A surface of short helices and loops, rich in glutamates and polar side chains, poses a chemical problem for an antibody: whatever covers it must make up for the water it displaces. The target here is a bacterial YdeI/OmpD-associated family protein, possibly a single domain of it, and the binder is an antibody Fv. All structures and binding effects described here are computed, and none has been tested by experiment.

Target sequence: MPGNVKAALAKRELMETFRARPDYQQNDYLKWIALAVGPAAKDKRLQQMLEELETGGLFKGEPWTPPTPVTRATSKP

Starting design: VH: EVKLLESGPGLVQPSQTLSLTCTVSGFSLTEYGVSWVRQPPGKGLEWIAAIYPLGLTVYNSALKSRLSINRDTSKSQVFLKMNSLQTEDTAIYFCTRRLYGGGLGYWGPGTMVTVSS VL: DIQMTQSPPSLSASLGDKVTITCQASQDIYKFLAWYQQKPGKAPRQLIRYTSRLQLGTPSRFSGSGSGRDFSFSISNVASEDIASYYCLQYFFLFTFGAGTKLEIK

A model of the two together, with the target as the first chain:
């Protein structure tokens, strides 16, 4: 995790919220921010991630609902 | 000092559209999200909608089809529109600002909305 | 959507009592739960965030615990200024308040 992303999560008290997301979302958020071209685009994606973590209902602009626990892996994307 | 202040029509008739305004000061709408919460007389709190710093909007799913939340960041105002009012929409309507770490920490005094013929 | 079941709907306590209020979520919300106090005619005040973290200015006689789906809020040494309604709020996915608990001092 890049230092500026870690600092932003800590400042807003969102680290636990980030870690409560499925592993694929955690990894994809970090990759998505890193792949943005230039500091302004990286910051825009960082701010978007922070807001989506605050709502709990979005992932990279798309509606997302936390999965209900199941006895088999039927919720795997 | 962080302040939020609701304003609205007071009395509206069934089937009409509610329009509420939250005027904020002491923070920018580009820094913090704002929510609307209502409370029917003698009853509990119900979160109904929020708008976030980048303009993202979220709604209570039971009310979503009737709700619209917007803002004017240059005027420090957040607007709530609710269509097809019924008597059960009678409530005090609060606007409130999110805290870092979660929850809703700053509240306006609320505005009473009565839906009656 | 996440539902919150809060119990009891009302409590009557004597000064100095310990009281406990519970909230149960319809699904795992980890620790993303806050507690609010609302005095008559006033807006709610957040007392606790993240299950057990006291807000600045919250007296230490207030406490919260739990995780997953089951949460508790307690007031030790109940005082007359604690006459209020109390609400839980889940903030894991959108926002849902519990139905509230009215505390009276007998």

Numbering is sequential along each chain and follows no antibody scheme. Binder residues carry VH or VL, and residues without a prefix belong to the target. At the start, VH covers the helix bearing Gln47, Glu51, Glu54 and Thr55 and reaches across to Arg12. VL meets the helix bearing Glu16, Thr17 and Ala20, along with the loops around Gly56 and Pro66. Each variant is built on the working design, the best so far, and compared with it.

The first variant is VL Tyr30His + Phe93Gln + Leu94Phe. In CDR-L1, VL Tyr30 rests on Ala20. In CDR-L3, VL Phe93 lies over Gly56, Gly57, Thr65 and Pro66, and VL Leu94 makes a backbone hydrogen bond to Thr55. The modelled interface improves, and this becomes the working design. The histidine stays on Ala20, the glutamine hydrogen-bonds to the backbone of Gly56 and Trp64, and the new phenylalanine adds packing on Thr55 and Gly57. Exposed loop backbone plausibly suits an amide partner, although no single replacement can take the credit.

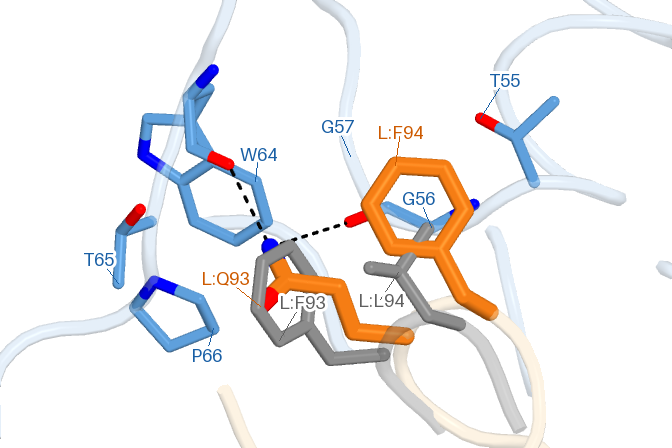
VL Phe93Gln and Leu94Phe near Thr55, Gly56, Gly57 and Trp64, with old side chains gray, new ones orange and target residues blue. The close-ups each come from a single predicted structure, whose polar contacts are dashed; only those that persist from model to model count as bonds in the text.

VH Tyr52Arg replaces a CDR-H2 ring lying against Glu51 and Thr55. The variant ranks lower. Arginine keeps that packing and hydrogen-bonds to Thr55, but forms no salt bridge with the nearby glutamates, and VL Gln93 loses its bond to Gly56. The charge may be partly buried without compensation.

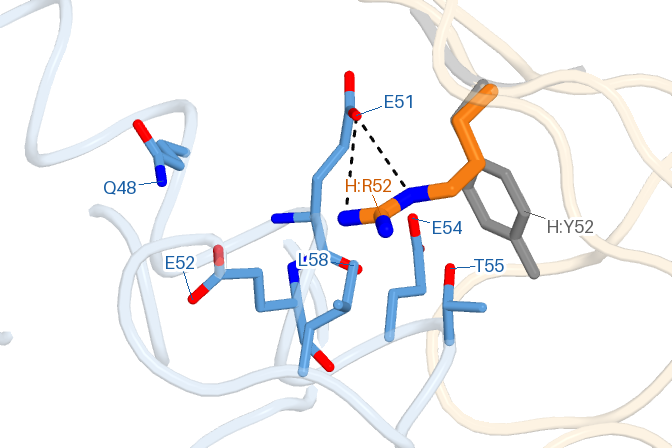
VH Tyr52Arg beside Glu51, Glu54 and Thr55.

VH Tyr52Phe + Leu56Ile, with VL Phe94Tyr, alters the same ring, a leucine touching Leu58, and the ring on Thr55 and Gly57. Predicted binding is essentially unchanged, so the working design stays. The phenylalanine also reaches Glu54, the isoleucine adds Glu51, and the tyrosine repeats its predecessor's contacts. At both aromatic positions, the ring seems to matter more than a hydroxyl.

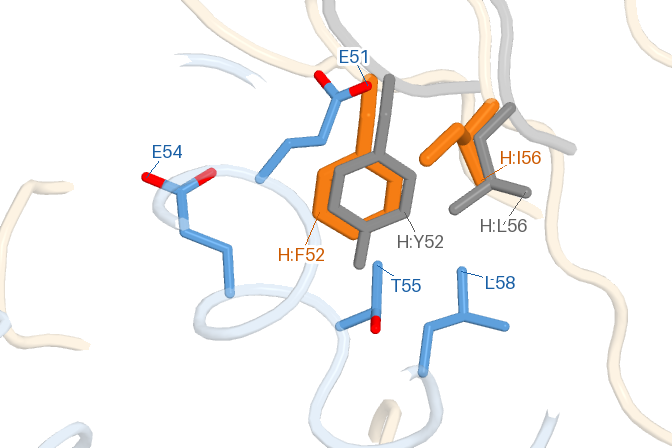
VH Tyr52Phe and Leu56Ile near Glu51, Glu54, Thr55 and Leu58.

Next comes VH Tyr100Asp with VL Gln27Asn + Gln93Met. VH Tyr100, in CDR-H3, leans on Lys11 and Arg12, VL Gln27 grazes Pro66, and VL Gln93 bonds to the loop backbone. This variant ranks about level and is not kept. The aspartate forms a salt bridge with Arg12, the asparagine remains peripheral, and the methionine trades hydrogen bonds for packing that extends to Thr65 and Pro66. Gains and losses may cancel.

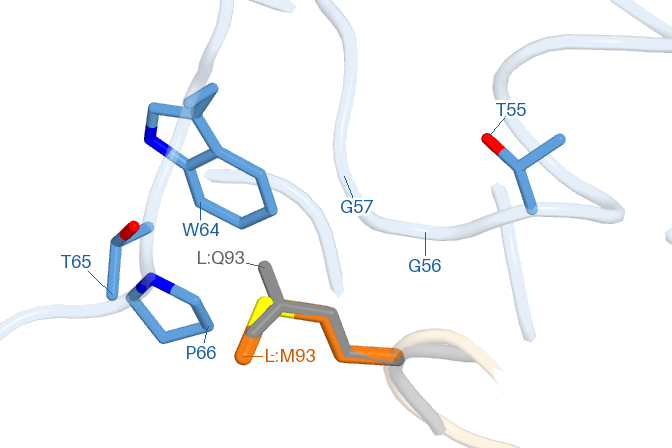
VL Gln93Met against Gly56, Gly57, Trp64, Thr65 and Pro66.

VH Gly55Arg + Tyr100Leu, with VL Phe94Leu, changes a glycine just brushing Glu51, the tyrosine on Lys11 and Arg12, and the ring on Thr55 and Gly57. The modelled interface deteriorates sharply. The arginine finds no steady partner, VH Leu100 moves to Glu13, and VL Leu94 retains only its backbone bond. Lost packing at both former rings is a likely contributor.

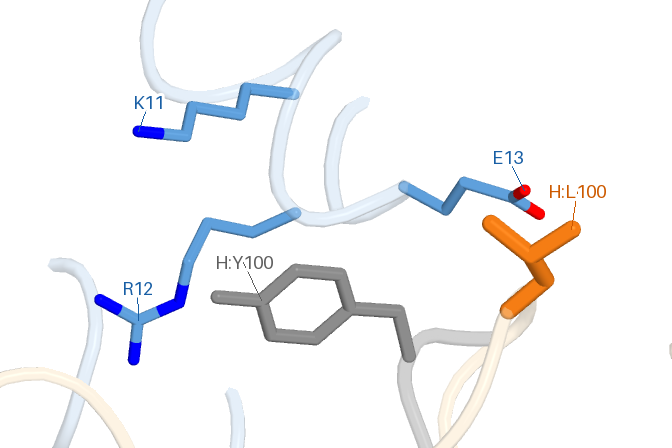
VH Tyr100Leu near Lys11, Arg12 and Glu13.

VH Tyr52Ser with VL Phe92Thr + Phe94Pro replaces the rings that cover Glu51 and Thr55, Pro66, and Thr55 and Gly57, respectively. The result is a much poorer predicted binder, with a shifted pose. Serine hydrogen-bonds to Glu51, but threonine scarcely reaches the target and proline makes no steady contact. Proline lacks a backbone NH, which could explain the lost bond to Thr55.

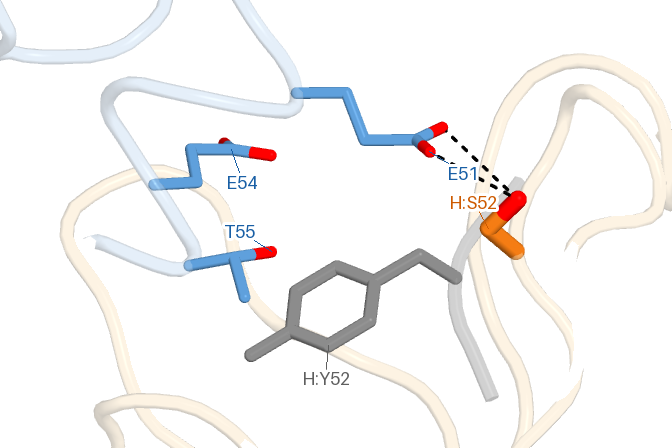
VH Tyr52Ser beside Glu51, Glu54 and Thr55.

In VH Leu54Ile + Tyr100Ser, the outgoing leucine packs against Gln47, Gln48 and Glu51, with a backbone bond to Glu51, and the tyrosine covers Lys11 and Arg12. The pair underperforms in silico. Isoleucine loses Gln47, while serine bonds to the Lys11 backbone and leaves Arg12 uncovered. VH Arg98 now sits close to Arg12, so charge repulsion may add to the cost.

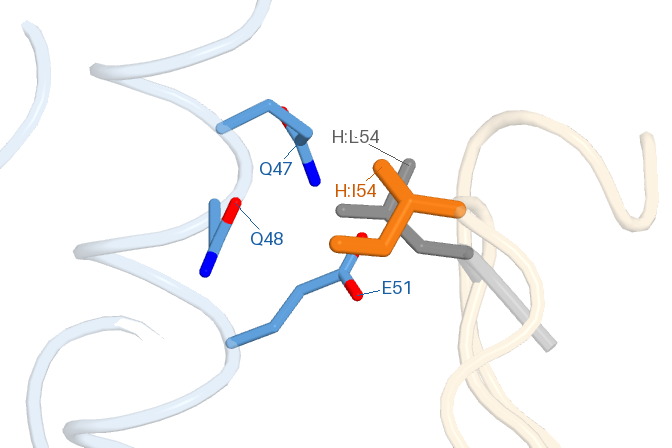
VH Leu54Ile against Gln47, Gln48 and Glu51.

VL Phe32His changes the CDR-L1 ring spanning Glu16, Thr17 and Ala20. Predicted binding is reduced. Histidine packs against Thr17 and hydrogen-bonds to it, but gives up the other residues. A polar bond apparently cannot replace broad nonpolar coverage of this helix.

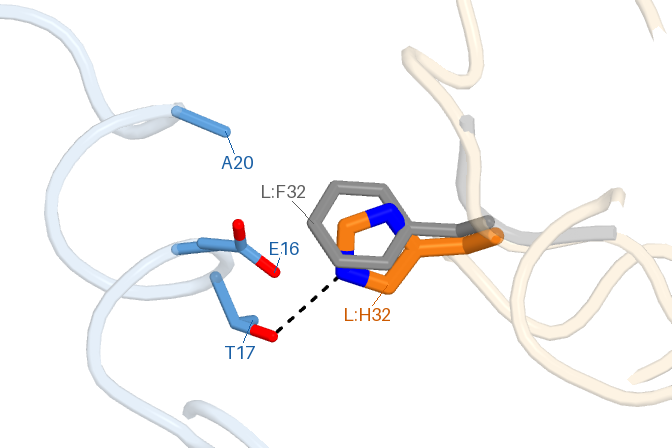
VL Phe32His facing Glu16, Thr17 and Ala20.

VL Phe32His + Arg53His + Gln93Ser revisits that ring and also replaces a CDR-L2 arginine paired with Glu16 and the glutamine bonded to Gly56 and Trp64. It ranks below the working design. VL His32 again holds only Thr17, VL His53 has no steady contact, and the serine merely touches Pro66. Since the first replacement is unfavorable alone, the cost of the others is unclear.

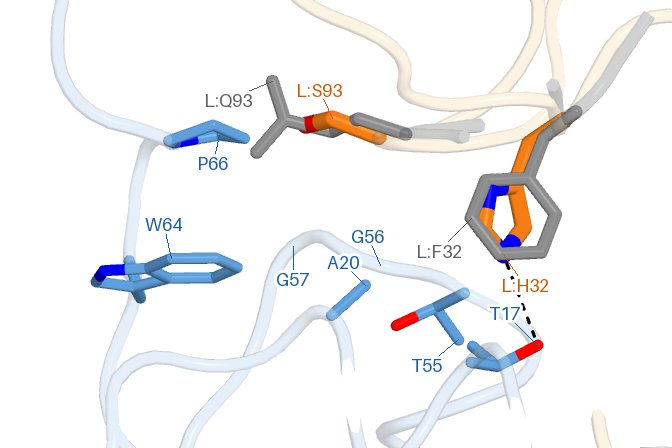
VL Gln93Ser and Phe32His near Thr17, Ala20, Gly56, Trp64 and Pro66.

VH Gly101Glu with VL Phe32Asp + Phe92Leu replaces a glycine at the edge of Arg12 and Glu13, the helix-spanning ring, and the ring on Pro66. The variant ranks far lower. No reliable binding arrangement emerges, so contacts cannot explain the result. Repulsion between the added carboxylates and Glu13 or Glu16 is one possibility.

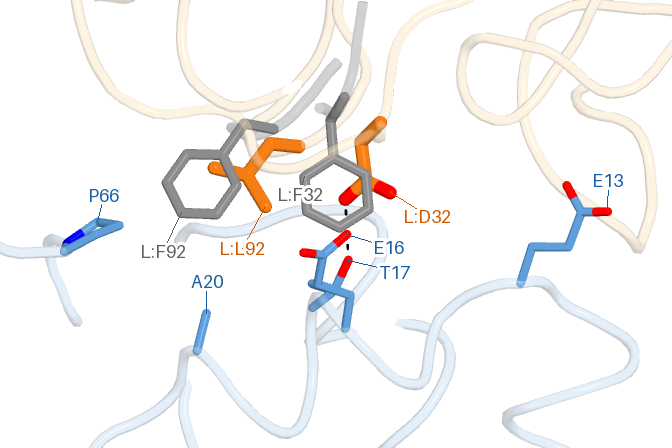
VL Phe92Leu and Phe32Asp with Glu13, Glu16, Thr17, Ala20 and Pro66.

VH Leu54Arg with VL Arg49Tyr + Phe92Tyr changes the leucine on Gln47, Gln48 and Glu51, a framework arginine paired with Glu13, and the ring on Pro66. This is a poorer predicted binder. The new arginine keeps the leucine's contacts and adds a salt bridge to Glu51, VL Tyr49 hardly reaches Glu13, and VL Tyr92 stays on Pro66. The new ion pair may not repay the lost one.

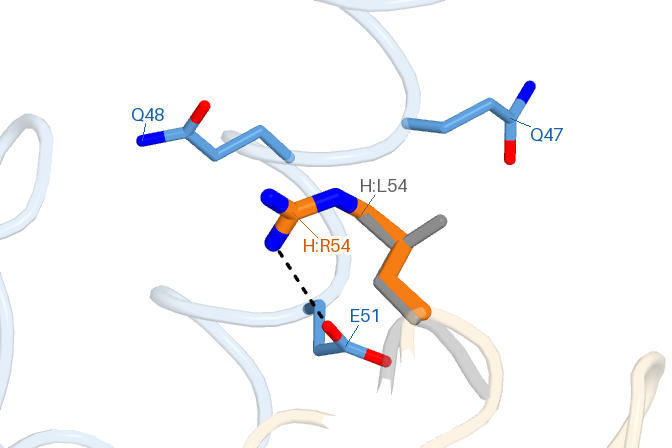
VH Leu54Arg beside Gln47, Gln48 and Glu51.

VL Tyr50Trp enlarges a CDR-L2 ring resting on Glu16. The modelled interface deteriorates. Tryptophan still touches Glu16, but VL Phe32 no longer does, which suggests that the bulkier ring crowds its neighbor.

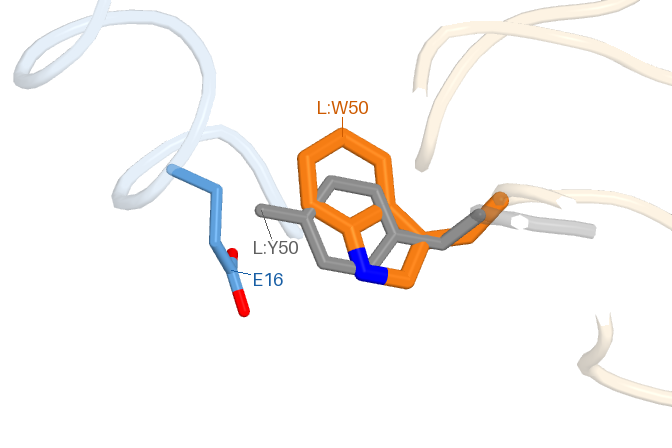
VL Tyr50Trp against Glu16.

VH Leu56Thr replaces the CDR-H2 leucine that touches Leu58. It outperforms the working design in silico and takes its place. Threonine leaves Leu58 to pack against Glu51, hydrogen-bonding to it through both side chain and backbone, while VH Tyr52 picks up Glu54. A small hydroxyl side chain probably satisfies the carboxylate as the loop covers it, something neither leucine nor isoleucine offers.

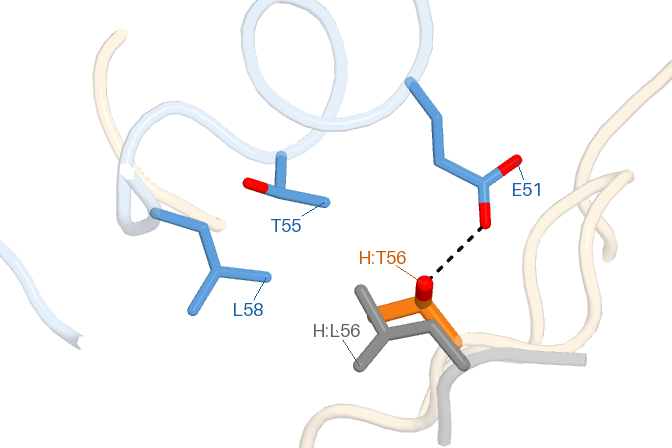
VH Leu56Thr near Glu51, Thr55 and Leu58.

VH Leu54Tyr with VL Arg49Ser + Phe92Pro alters the leucine now on Gln47 and Glu51, the arginine paired with Glu13, and the ring on Pro66. Predicted binding is greatly reduced. The model settles on no dependable pose, leaving the cause open, although proline could distort CDR-L3.

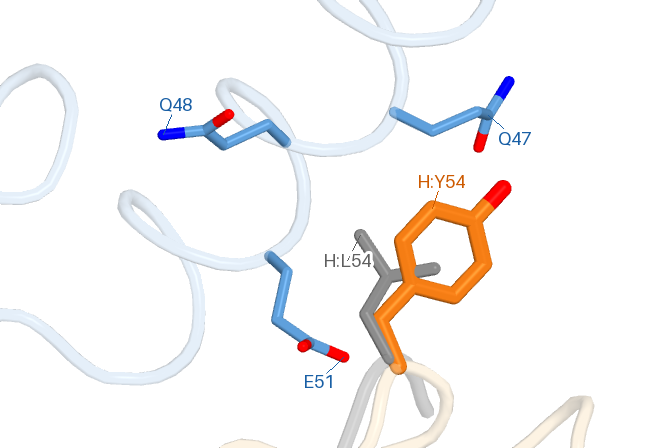
VH Leu54Tyr with Gln47, Gln48 and Glu51.

VH Tyr52Arg + Arg98Tyr exchanges the ring over Glu51, Glu54 and Thr55 and the CDR-H3 arginine that forms a salt bridge with Glu54. The variant underperforms by a wide margin in silico. VH Arg52 bonds to Thr55 and the Gly56 backbone, and VH Tyr98 to the Glu54 backbone. However, the salt bridge is gone and VH Thr56 loses part of its hold on Glu51. Positive charge seems useful only where it can pair directly.

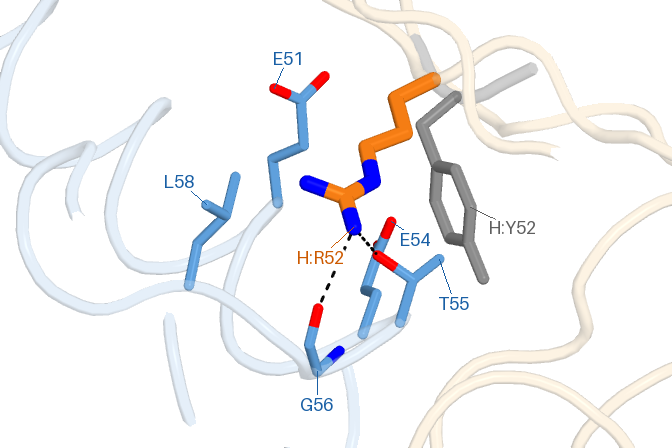
VH Tyr52Arg near Glu51, Glu54, Thr55 and Gly56.

VH Gly33Ala with VL Gln55Glu changes residues in CDR-H1 and CDR-L2 that have no steady target contact. The variant ranks higher and becomes the working design. Alanine just brushes Glu54, and the glutamate stays off the target. VH Arg98 gains a bond to the Glu54 backbone, while the VH Gly101 bond to Arg12 and the VL Arg53 bridge to Glu16 disappear. These contacts do not clearly explain the gain, which may reflect loop positioning.

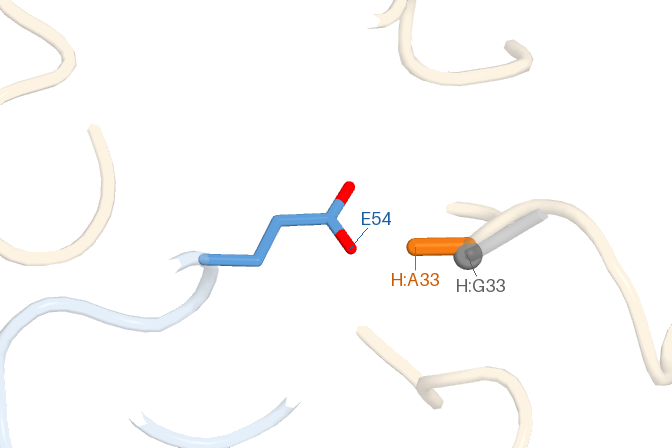
VH Gly33Ala beside Glu54.

VH Leu54Ile + Tyr100Val, with VL Gln93Asn, replaces the leucine on Gln47 and Glu51, the tyrosine now on Arg12 alone, and the glutamine bonded to Gly56 and Trp64. It is a far poorer predicted binder. Isoleucine trades Gln47 for Gln48, valine touches Arg12 and Glu13, and the shorter amide misses Trp64. VH Thr56 also loses its hydrogen bonds to Glu51, so the damage is probably spread across the interface.

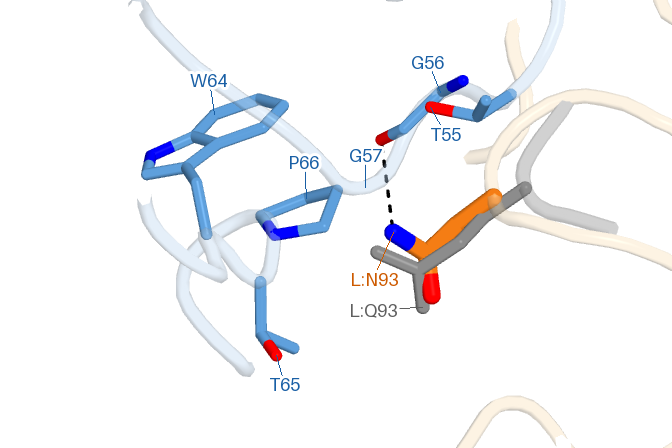
VL Gln93Asn near Gly56, Trp64 and Pro66.

VL Phe32Tyr adds a hydroxyl to the ring on Glu16, Thr17 and Ala20. Predicted binding is reduced. Tyrosine keeps Glu16 and hydrogen-bonds to the side chain and backbone of Thr17, but no longer packs on Thr17 or Ala20. As with histidine, polar bonding seems to come at the expense of a better nonpolar fit.

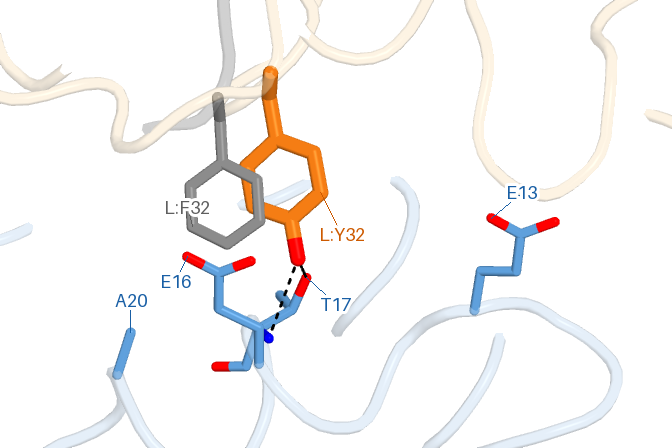
VL Phe32Tyr facing Glu16, Thr17 and Ala20.

The best design overall carries VH Gly33Ala + Leu56Thr and VL Tyr30His + Gln55Glu + Phe93Gln + Leu94Phe. It ranks far above the starting design, and its predicted interface is confident.

Final design: VH: EVKLLESGPGLVQPSQTLSLTCTVSGFSLTEYAVSWVRQPPGKGLEWIAAIYPLGTTVYNSALKSRLSINRDTSKSQVFLKMNSLQTEDTAIYFCTRRLYGGGLGYWGPGTMVTVSS VL: DIQMTQSPPSLSASLGDKVTITCQASQDIHKFLAWYQQKPGKAPRQLIRYTSRLELGTPSRFSGSGSGRDFSFSISNVASEDIASYYCLQYFQFFTFGAGTKLEIK

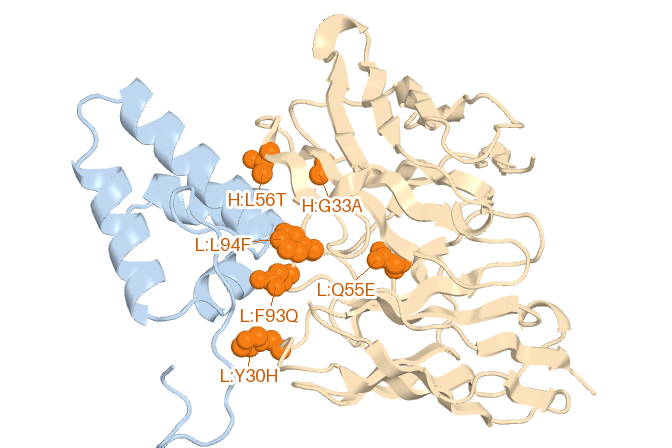
The whole final complex, with the target pale blue, the binder pale orange and side chains that differ from the start as orange spheres.

Around Glu51, Glu54 and Thr55, the predictions favor an aromatic ring at VH 52, leucine at VH 54, a small hydrogen-bonding threonine at VH 56 and arginine at VH 98. On the other helix they favor phenylalanine at VL 32 across Glu16, Thr17 and Ala20, with tyrosine beside it at VL 50 and an arginine within reach of Glu13. Against the target's loops, the preferred combination is glutamine at VL 93 between rings at VL 92 and VL 94, with the backbone bond to Thr55 intact. Arg12 is covered by tyrosine at VH 100, where aspartate may also serve. Evidence from combined replacements is less certain than that from single ones, but the predictions argue against prolines at VL 92 or VL 94, extra bulk at VL 50, arginine at VH 52, and polar side chains at VL 32 that sacrifice packing for hydrogen bonds.